The target is ethanolamine-phosphate cytidylyltransferase from Mytilus galloprovincialis.

Target sequence: MSSKRTQSEAGDAGRKKKKQVRVWVDGCFDMAHFGHANAIRQAKEMGDYLIVGVHSDAEITKNKGPPVYSEEERYKMVRAIKWVDQVVEDAPYVTTLETLEEYDCDFCVHGDDITTTADGTDTYYLVKANGKYK

Starting minibinder: SIIETIARIAAQGDLSDDTIFDLIYLIDDIIDEMLANGDYDEEDLKMLRYMIYYLKIELKRRHQ

Computed backbone of the complex, before any changes:
């Protein structure tokens, strides 16, 4: 049954099957190299399908200052990494529950880039509180 | 301070590519920690952003 009820039923099919574990990771990936590839490999080992979000130039500039490689270059470099199954371009700087739901990911894995946004919103806190952050 | 130490090392003119990469990652980690803590000196953040950008540009120049 595809329809959602206002309250969950125990044992409902709304729970994700365990045959494919989908993992989300994101980052800037400016100057991608072996360290980035190794972190991606480790994230892939935690699941079956790895989705990597790559931040836009605008998001990086706002948070850390301008990147040296353009977002198009960074998207292409990440897409070339062996263990990456899918690249999401212009990924939000901070992963949200909406992001995980949109891409049907079971959880996100991050090298502890737990950054409170400039507006004081901690989107990783919401992901952590729902058990979807590892 | 760690920032003054990093600045002194980064100012050396003969850094290897490996050392520059190490500095870039170290600085990136420090910036991430500063932003996560929210309690940081704005001048320190500006200095770190300048240094990491300069180091990245230097590596890009070497590898044209």
């Amino acid at each position: 049954m595809s329809s959602k009820r206002t309250q969950s039923e125990a044992g409902d099919a709304g729970r994700k099957k365990k045959k494919q574990v989908r993992v989300w990771v994101d980052g800037c990936f400016d100057m991608a190299h072996f360290g980035h590839a190794n972190a991606i490999r480790q994230a892939k080992e935690m699941g079956d399908y790895l989705i990597v979000g790559v931040h836009s130039d605008a998001e990086i500039t706002k948070n850390k200052g301008p990147p040296v490689y353009s977002e198009e270059e960074r998207y292409k470099m990440v897409r070339a990494i062996k263990w990456v199954d899918q690249v999401v371009e212009d990924a939000p700087y901070v992963t949200t529950l909406e992001t995980l739901e949109e891409y049907d990911c079971d959880f996100c894995v991050h090298g502890d880039d737990i950054t409170t946004t400039a507006d004081g919103t901690d989107t990783y806190y919401l992901v952590k509180a729902n058990g979807k952050y590892k | 301070s760690i920032i003054e130490t990093i600045a002194r090392i980064a100012a050396q003119g003969d850094l290897s590519d490996d050392t520059i990469f190490d500095l870039i990652y170290l600085i990136d980690d420090i910036i991430d920690e500063m932003l996560a803590n929210g309690d940081y000196d704005e001048e320190d953040l500006k200095m770190l952003r300048y240094m990491i950008y300069y180091l990245k540009i230097e590596l890009k120049r070497r590898h044209q």

Every structure and binding outcome here is computed, with nothing measured in the lab.

## Mutant 1

Q: Is D28Y+I31Y+R49W a favourable change for the binder?

A: No, it is predicted to be unfavourable, so the starting design stays. The binder gives up Asp28's salt bridge to target Lys64 and Arg49's hydrogen bond to the target's Asn63 backbone, and no reliable pose emerges. Aromatic rings may suit this polar patch poorly.

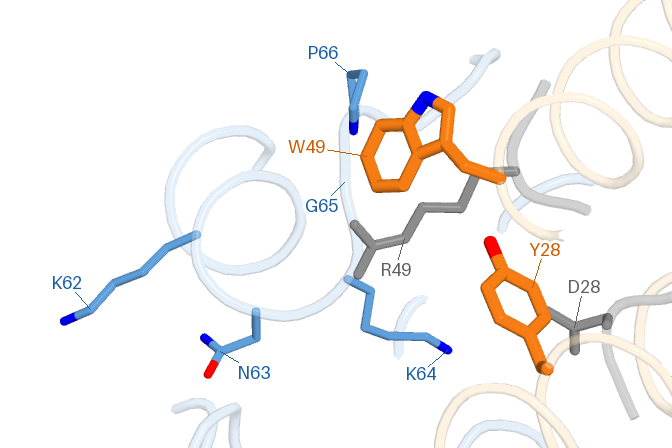
R49W and D28Y near target Asn63 and Lys64, with old side chains gray, new ones orange and target residues blue. Dashes in these pictures mark polar contacts in a single prediction; a bond that most other predictions lack is treated as absent in the text.

## Mutant 2

Q: Does I57L strengthen, weaken or preserve binding?

A: It strengthens predicted binding and is carried forward. The pose shifts, and Leu57 in binder helix 3 only grazes target Val68, where isoleucine packed against it. That contact doesn't explain the gain.

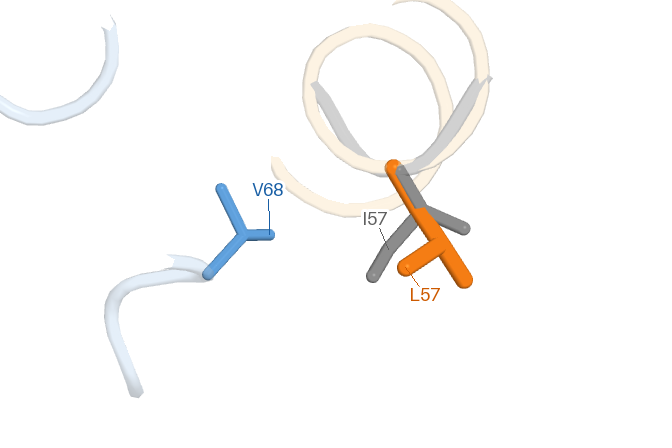
I57L beside target Val68, with the old binder overlaid on the new pose.

## Mutant 3

Q: Is L59N worth adding?

A: Probably, yes: a gain is predicted. Binder Leu59 rested against target Met31, whereas asparagine's amide hydrogen-bonds to the target's Ala32 backbone, perhaps anchoring helix 3 more precisely. As the pose shifts, binder Ile24, Asp32 and His63 pick up target Met31, Tyr93 and Ala32 respectively, while binder Lys56 leaves Met31. I57L+L59N is the best design so far.

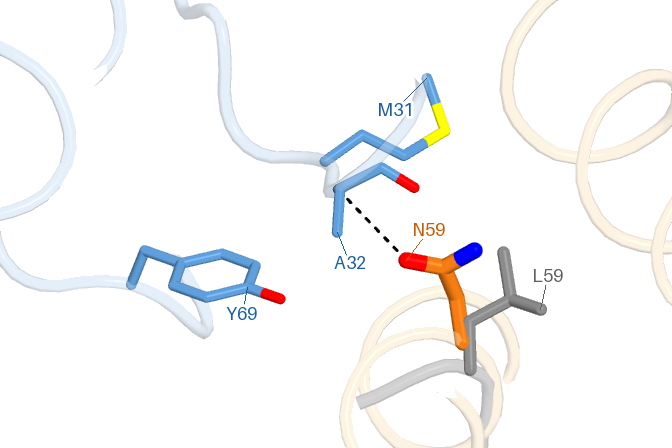
L59N near target Met31 and Ala32, with the old binder overlaid on the new pose.

## Mutant 4

Q: How would Y25R+K56L+L57I change engagement with the target?

A: It greatly weakens modelled engagement, leaving no convincing pose. Replacing binder Lys56 with leucine removes a salt bridge to target Asp30, a plausible cause, though the three mutations can't be separated here.

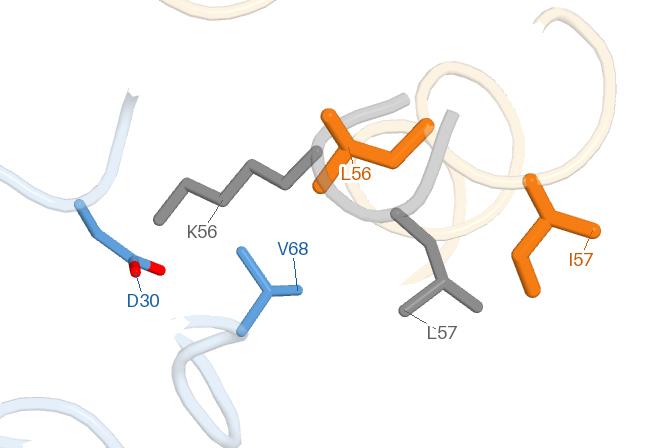
K56L and L57I near target Asp30 and Val68, overlaid on the earlier pose.

## Mutant 5

Q: Which way does binding move with Y25R alone?

A: Downward, by prediction. In the best design so far, Tyr25 on helix 2 lies against target Thr115. Arginine merely brushes target His33, and the shifted binder loses its hydrogen bonds to target Tyr93 and Ala32.

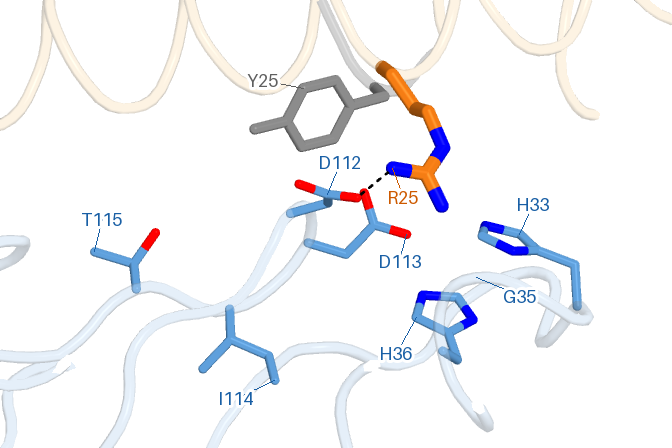
Y25R near target His33, His36 and Thr115.

## Mutant 6

Q: What happens to binding with I52R?

A: It is expected to drop sharply. Ile52 on binder helix 3 hardly reaches target Lys64, and the mutant can't be placed reliably. Arginine may bring too much positive charge near that lysine and the binder's own Lys56.

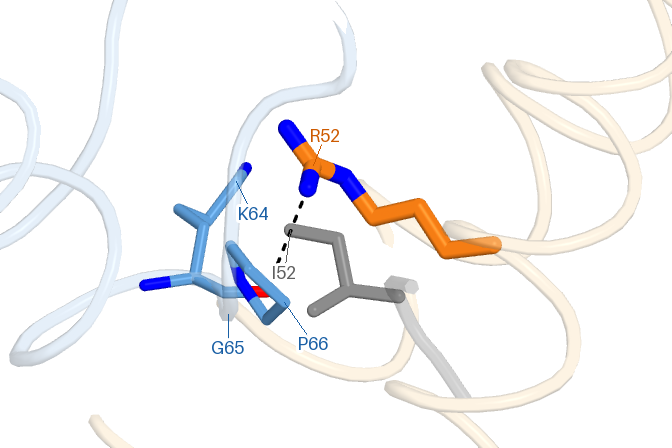
I52R near target Lys64, Gly65 and Pro66.

## Mutant 7

Q: Is F21Q+D28Q+R49D favourable for binding?

A: No, the prediction is strongly unfavourable, with no dependable pose. Binder Phe21 covered target Met31 and His33, Asp28 paired with target Lys64, and Arg49 hydrogen-bonded to the target backbone at Lys62 and Asn63. Losing the ring, the charge pair or the hydrogen-bond donor could each hurt.

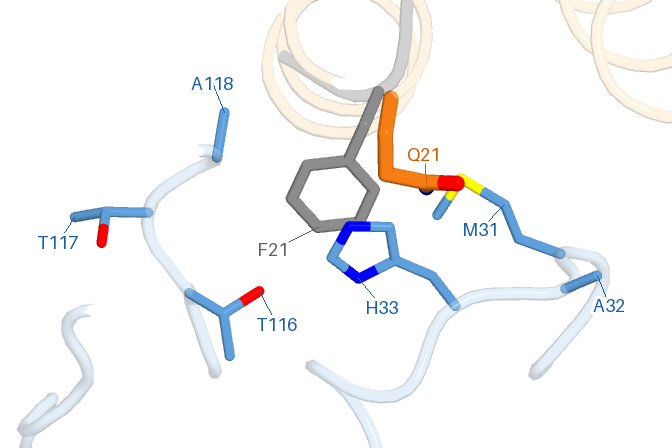
F21Q near target Met31 and His33, overlaid on the earlier pose.

## Mutant 8

Q: What's the best estimate for D18I: stronger, weaker or preserved binding?

A: Much weaker, by this prediction. Asp18 on binder helix 2 has no consistent target contact, so contacts don't explain why the pose becomes uncertain.

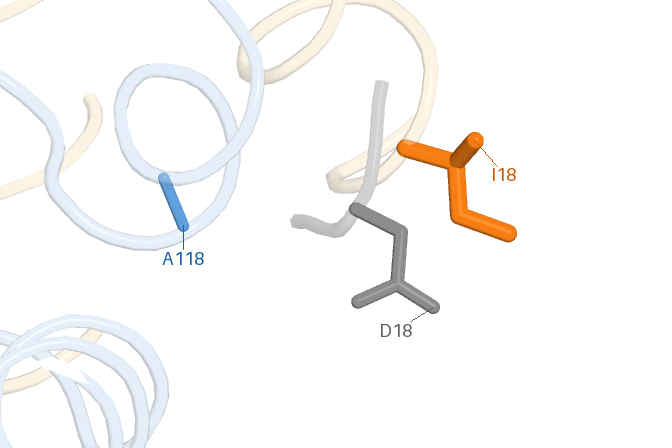
D18I near target Ala118.

## Mutant 9

Q: Would Y25P+I31N+R49A be worth making?

A: Probably not; predicted binding falls steeply and no clear pose remains. Proline may disrupt binder helix 2, Asn31 puts a polar group in place of a hydrophobic one, and alanine can't make Arg49's hydrogen bonds to the target backbone.

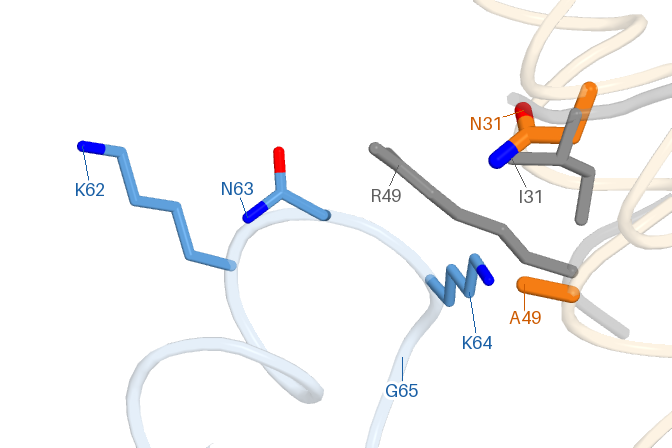
R49A and I31N near target Lys62, Asn63 and Lys64, overlaid on the earlier pose.

## Mutant 10

Q: How would N59H affect engagement?

A: It weakens predicted engagement. Histidine leans on target Met31 instead of hydrogen-bonding to target Ala32, and binder Lys60 and His63 lose packing contacts. Since leucine also trails asparagine here, the backbone bond seems more useful than bulk.

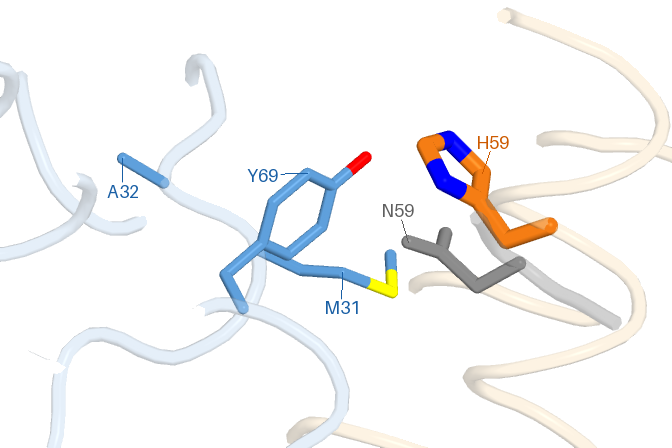
N59H near target Met31, Ala32 and Tyr69.

## Mutant 11

Q: In which direction does D22N move binding?

A: Downward: computed binding deteriorates. Neither side chain at this helix 2 position holds a target contact, yet the binder shifts and loses its hydrogen bonds to target Tyr93 and Ala32. The effect appears indirect.

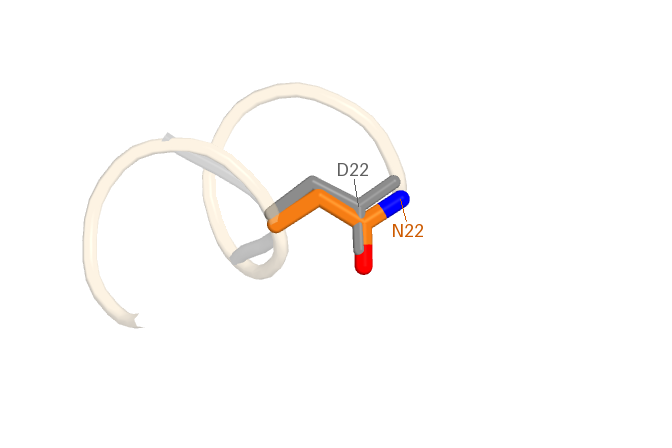
D22N, with the old binder overlaid on the new pose and no target residue near enough to draw.

## Mutant 12

Q: What does K60V do to binding?

A: Predicted binding plunges, and the pose is unresolved. Binder Lys60 lies along target Val68 and Tyr69 and hydrogen-bonds to Val68's backbone. Valine lacks that donor and is probably too short for the same packing.

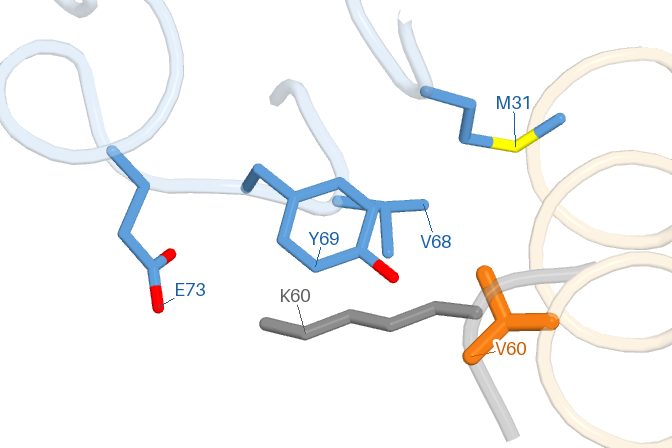
K60V near target Val68 and Tyr69.

## Mutant 13

Q: Is K56M a favourable change?

A: No, it is modelled as highly unfavourable, with no trustworthy pose. Methionine has roughly the reach of binder Lys56 but no charge, suggesting that the salt bridge to target Asp30 matters.

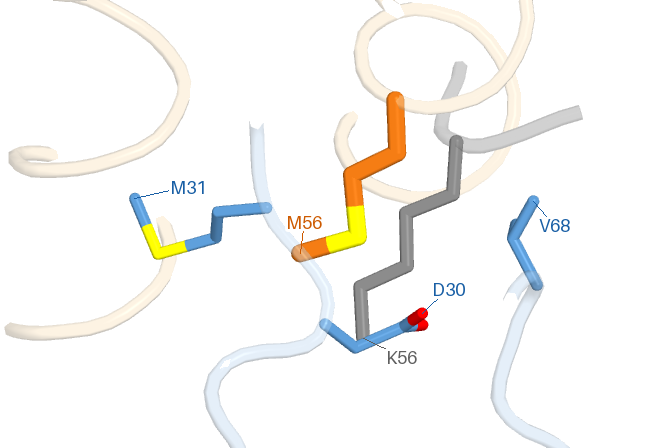
K56M near target Asp30, Met31 and Val68.

## Mutant 14

Q: Would D29P strengthen, weaken or preserve binding?

A: It severely weakens predicted binding, and no firm pose is found. Binder Asp29 sits near the like-charged target Asp113, but any relief from removing it is probably outweighed by proline distorting helix 2.

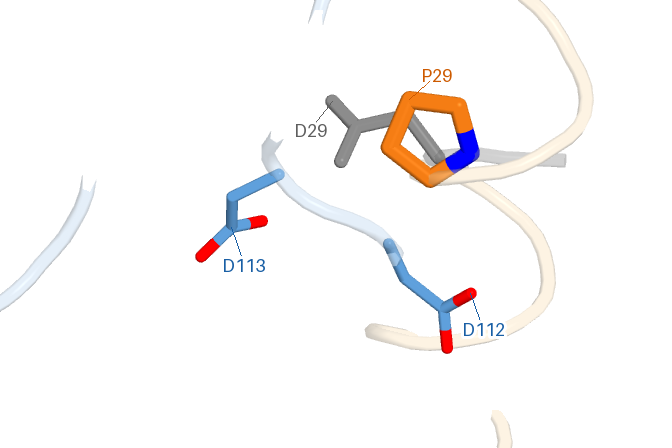
D29P near target Asp112 and Asp113, overlaid on the earlier pose.

## Mutant 15

Q: Is I31V worth a try?

A: Probably not; a large loss is predicted, with the pose in doubt. Binder Ile31 only skims target Asn63 and Lys64, so the contacts don't show why trimming one carbon costs so much.

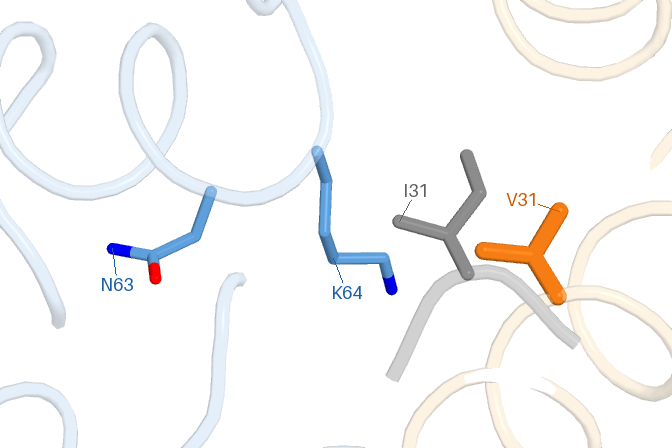
I31V beside target Asn63 and Lys64.

## Mutant 16

Q: How would Y25R+I52R+K56L change engagement?

A: It greatly strengthens modelled engagement, making this the best design so far. In a shifted pose, binder Arg52 forms a salt bridge with target Asp30 and lies against target Lys64, while Leu56 nestles against target Asp30, Met31 and Val68. Binder Arg25 hydrogen-bonds to the target backbone at Gly111 and Ile114, and binder Asp18 and Phe21 gain contacts with target His33 and His36 respectively.

Y25R and I52R each hurt alone, and Y25R+K56L+L57I fared badly too, so the mutations appear to depend on one another. Arg52 plausibly takes over Lys56's salt bridge, while leucine avoids crowding two positive charges together.

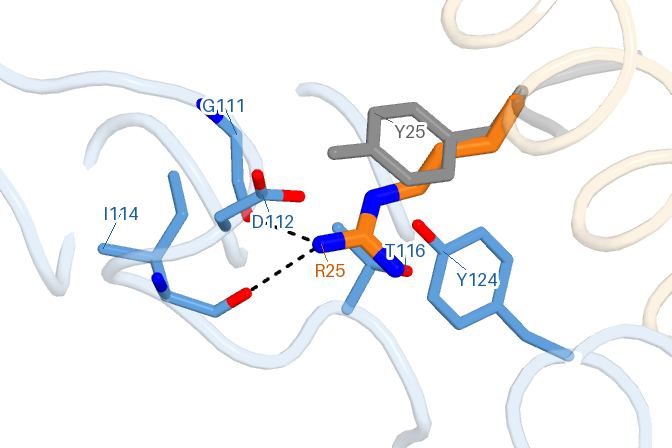
Y25R near target Gly111, Ile114 and Thr116, with the old binder overlaid on the new pose.

## Mutant 17

Q: Which way does I9L+E33D+R52F move binding?

A: Far downward, by prediction, without a credible pose. Binder Ile9 and Glu33 have no lasting target contacts, so suspicion falls on R52F, which removes the salt bridge to target Asp30, though it isn't tested alone.

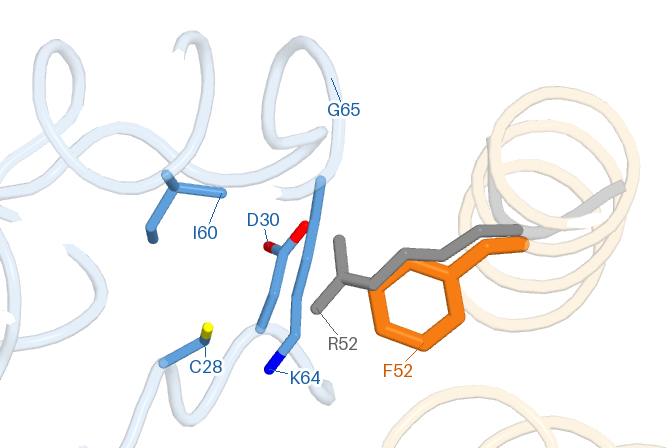
R52F near target Asp30 and Lys64.

## Mutant 18

Q: What happens to binding with E33V?

A: It is expected to stay about level, and the mutation isn't kept. Neither residue at binder position 33 steadily touches the target. A like-charge approach between binder Asp29 and target Asp112 disappears without evident benefit.

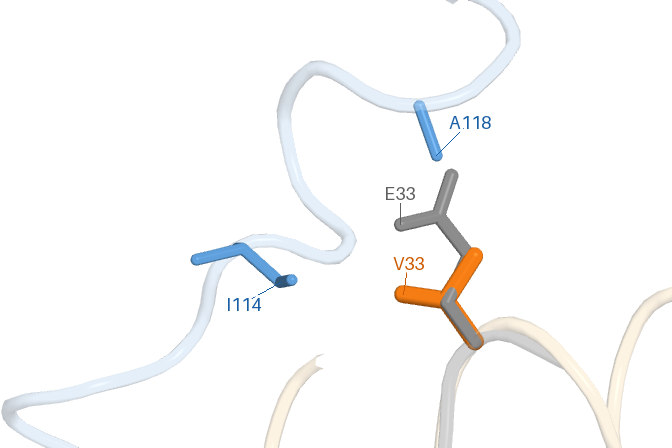
E33V near target Ile114 and Ala118, with the old binder overlaid on the new pose.

## Mutant 19

Q: Is I30L favourable for binding?

A: It is predicted to be roughly neutral and isn't carried forward. One hydrophobic side chain replaces another on binder helix 2, and neither makes a persistent target contact.

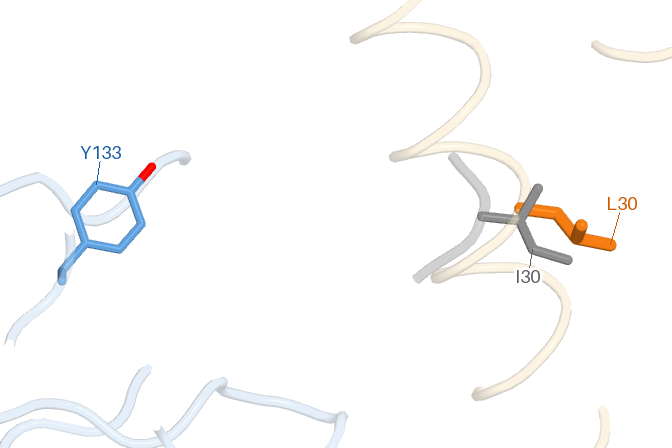
I30L near target Tyr133.

## The final design

The best design overall is mutant 16, carrying Y25R+I52R+K56L+I57L+L59N. It has a confidently modelled interface and is predicted to bind far better than the starting design.

Final sequence: SIIETIARIAAQGDLSDDTIFDLIRLIDDIIDEMLANGDYDEEDLKMLRYMRYYLLLENKRRHQ

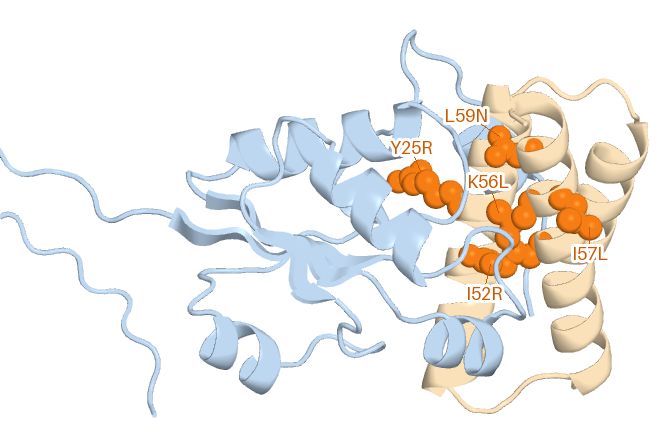
The final complex, with the target pale blue, the binder pale orange and the mutated side chains as orange spheres.

## What this target wants

The predictions favour a binder whose helices 2 and 3 answer two target charges. Target Asp30 calls for a positive partner, best supplied here by Arg52 with hydrophobic Leu56 beside it. Target Lys64 pairs with the acidic binder residues Asp28 and Asp32.

They also favour hydrogen bonds to the target's backbone, from long donors at binder Arg49 and Lys60, a compact amide at Asn59, and Arg25 when it comes with Arg52 and Leu56. Aromatic and aliphatic side chains supply the packing: binder Phe21 and Ile24 against target Met31, and binder Tyr53 and Leu57 against target Val68.

The predictions argue against leaving target Asp30 unpaired, putting positive charges at both binder positions 52 and 56, shortening Lys60 or Ile31 to valine, or placing proline in helix 2. Binder Asp18 and Asp22 are also best kept: replacing either lowers predicted binding even when it has no steady contact with the target.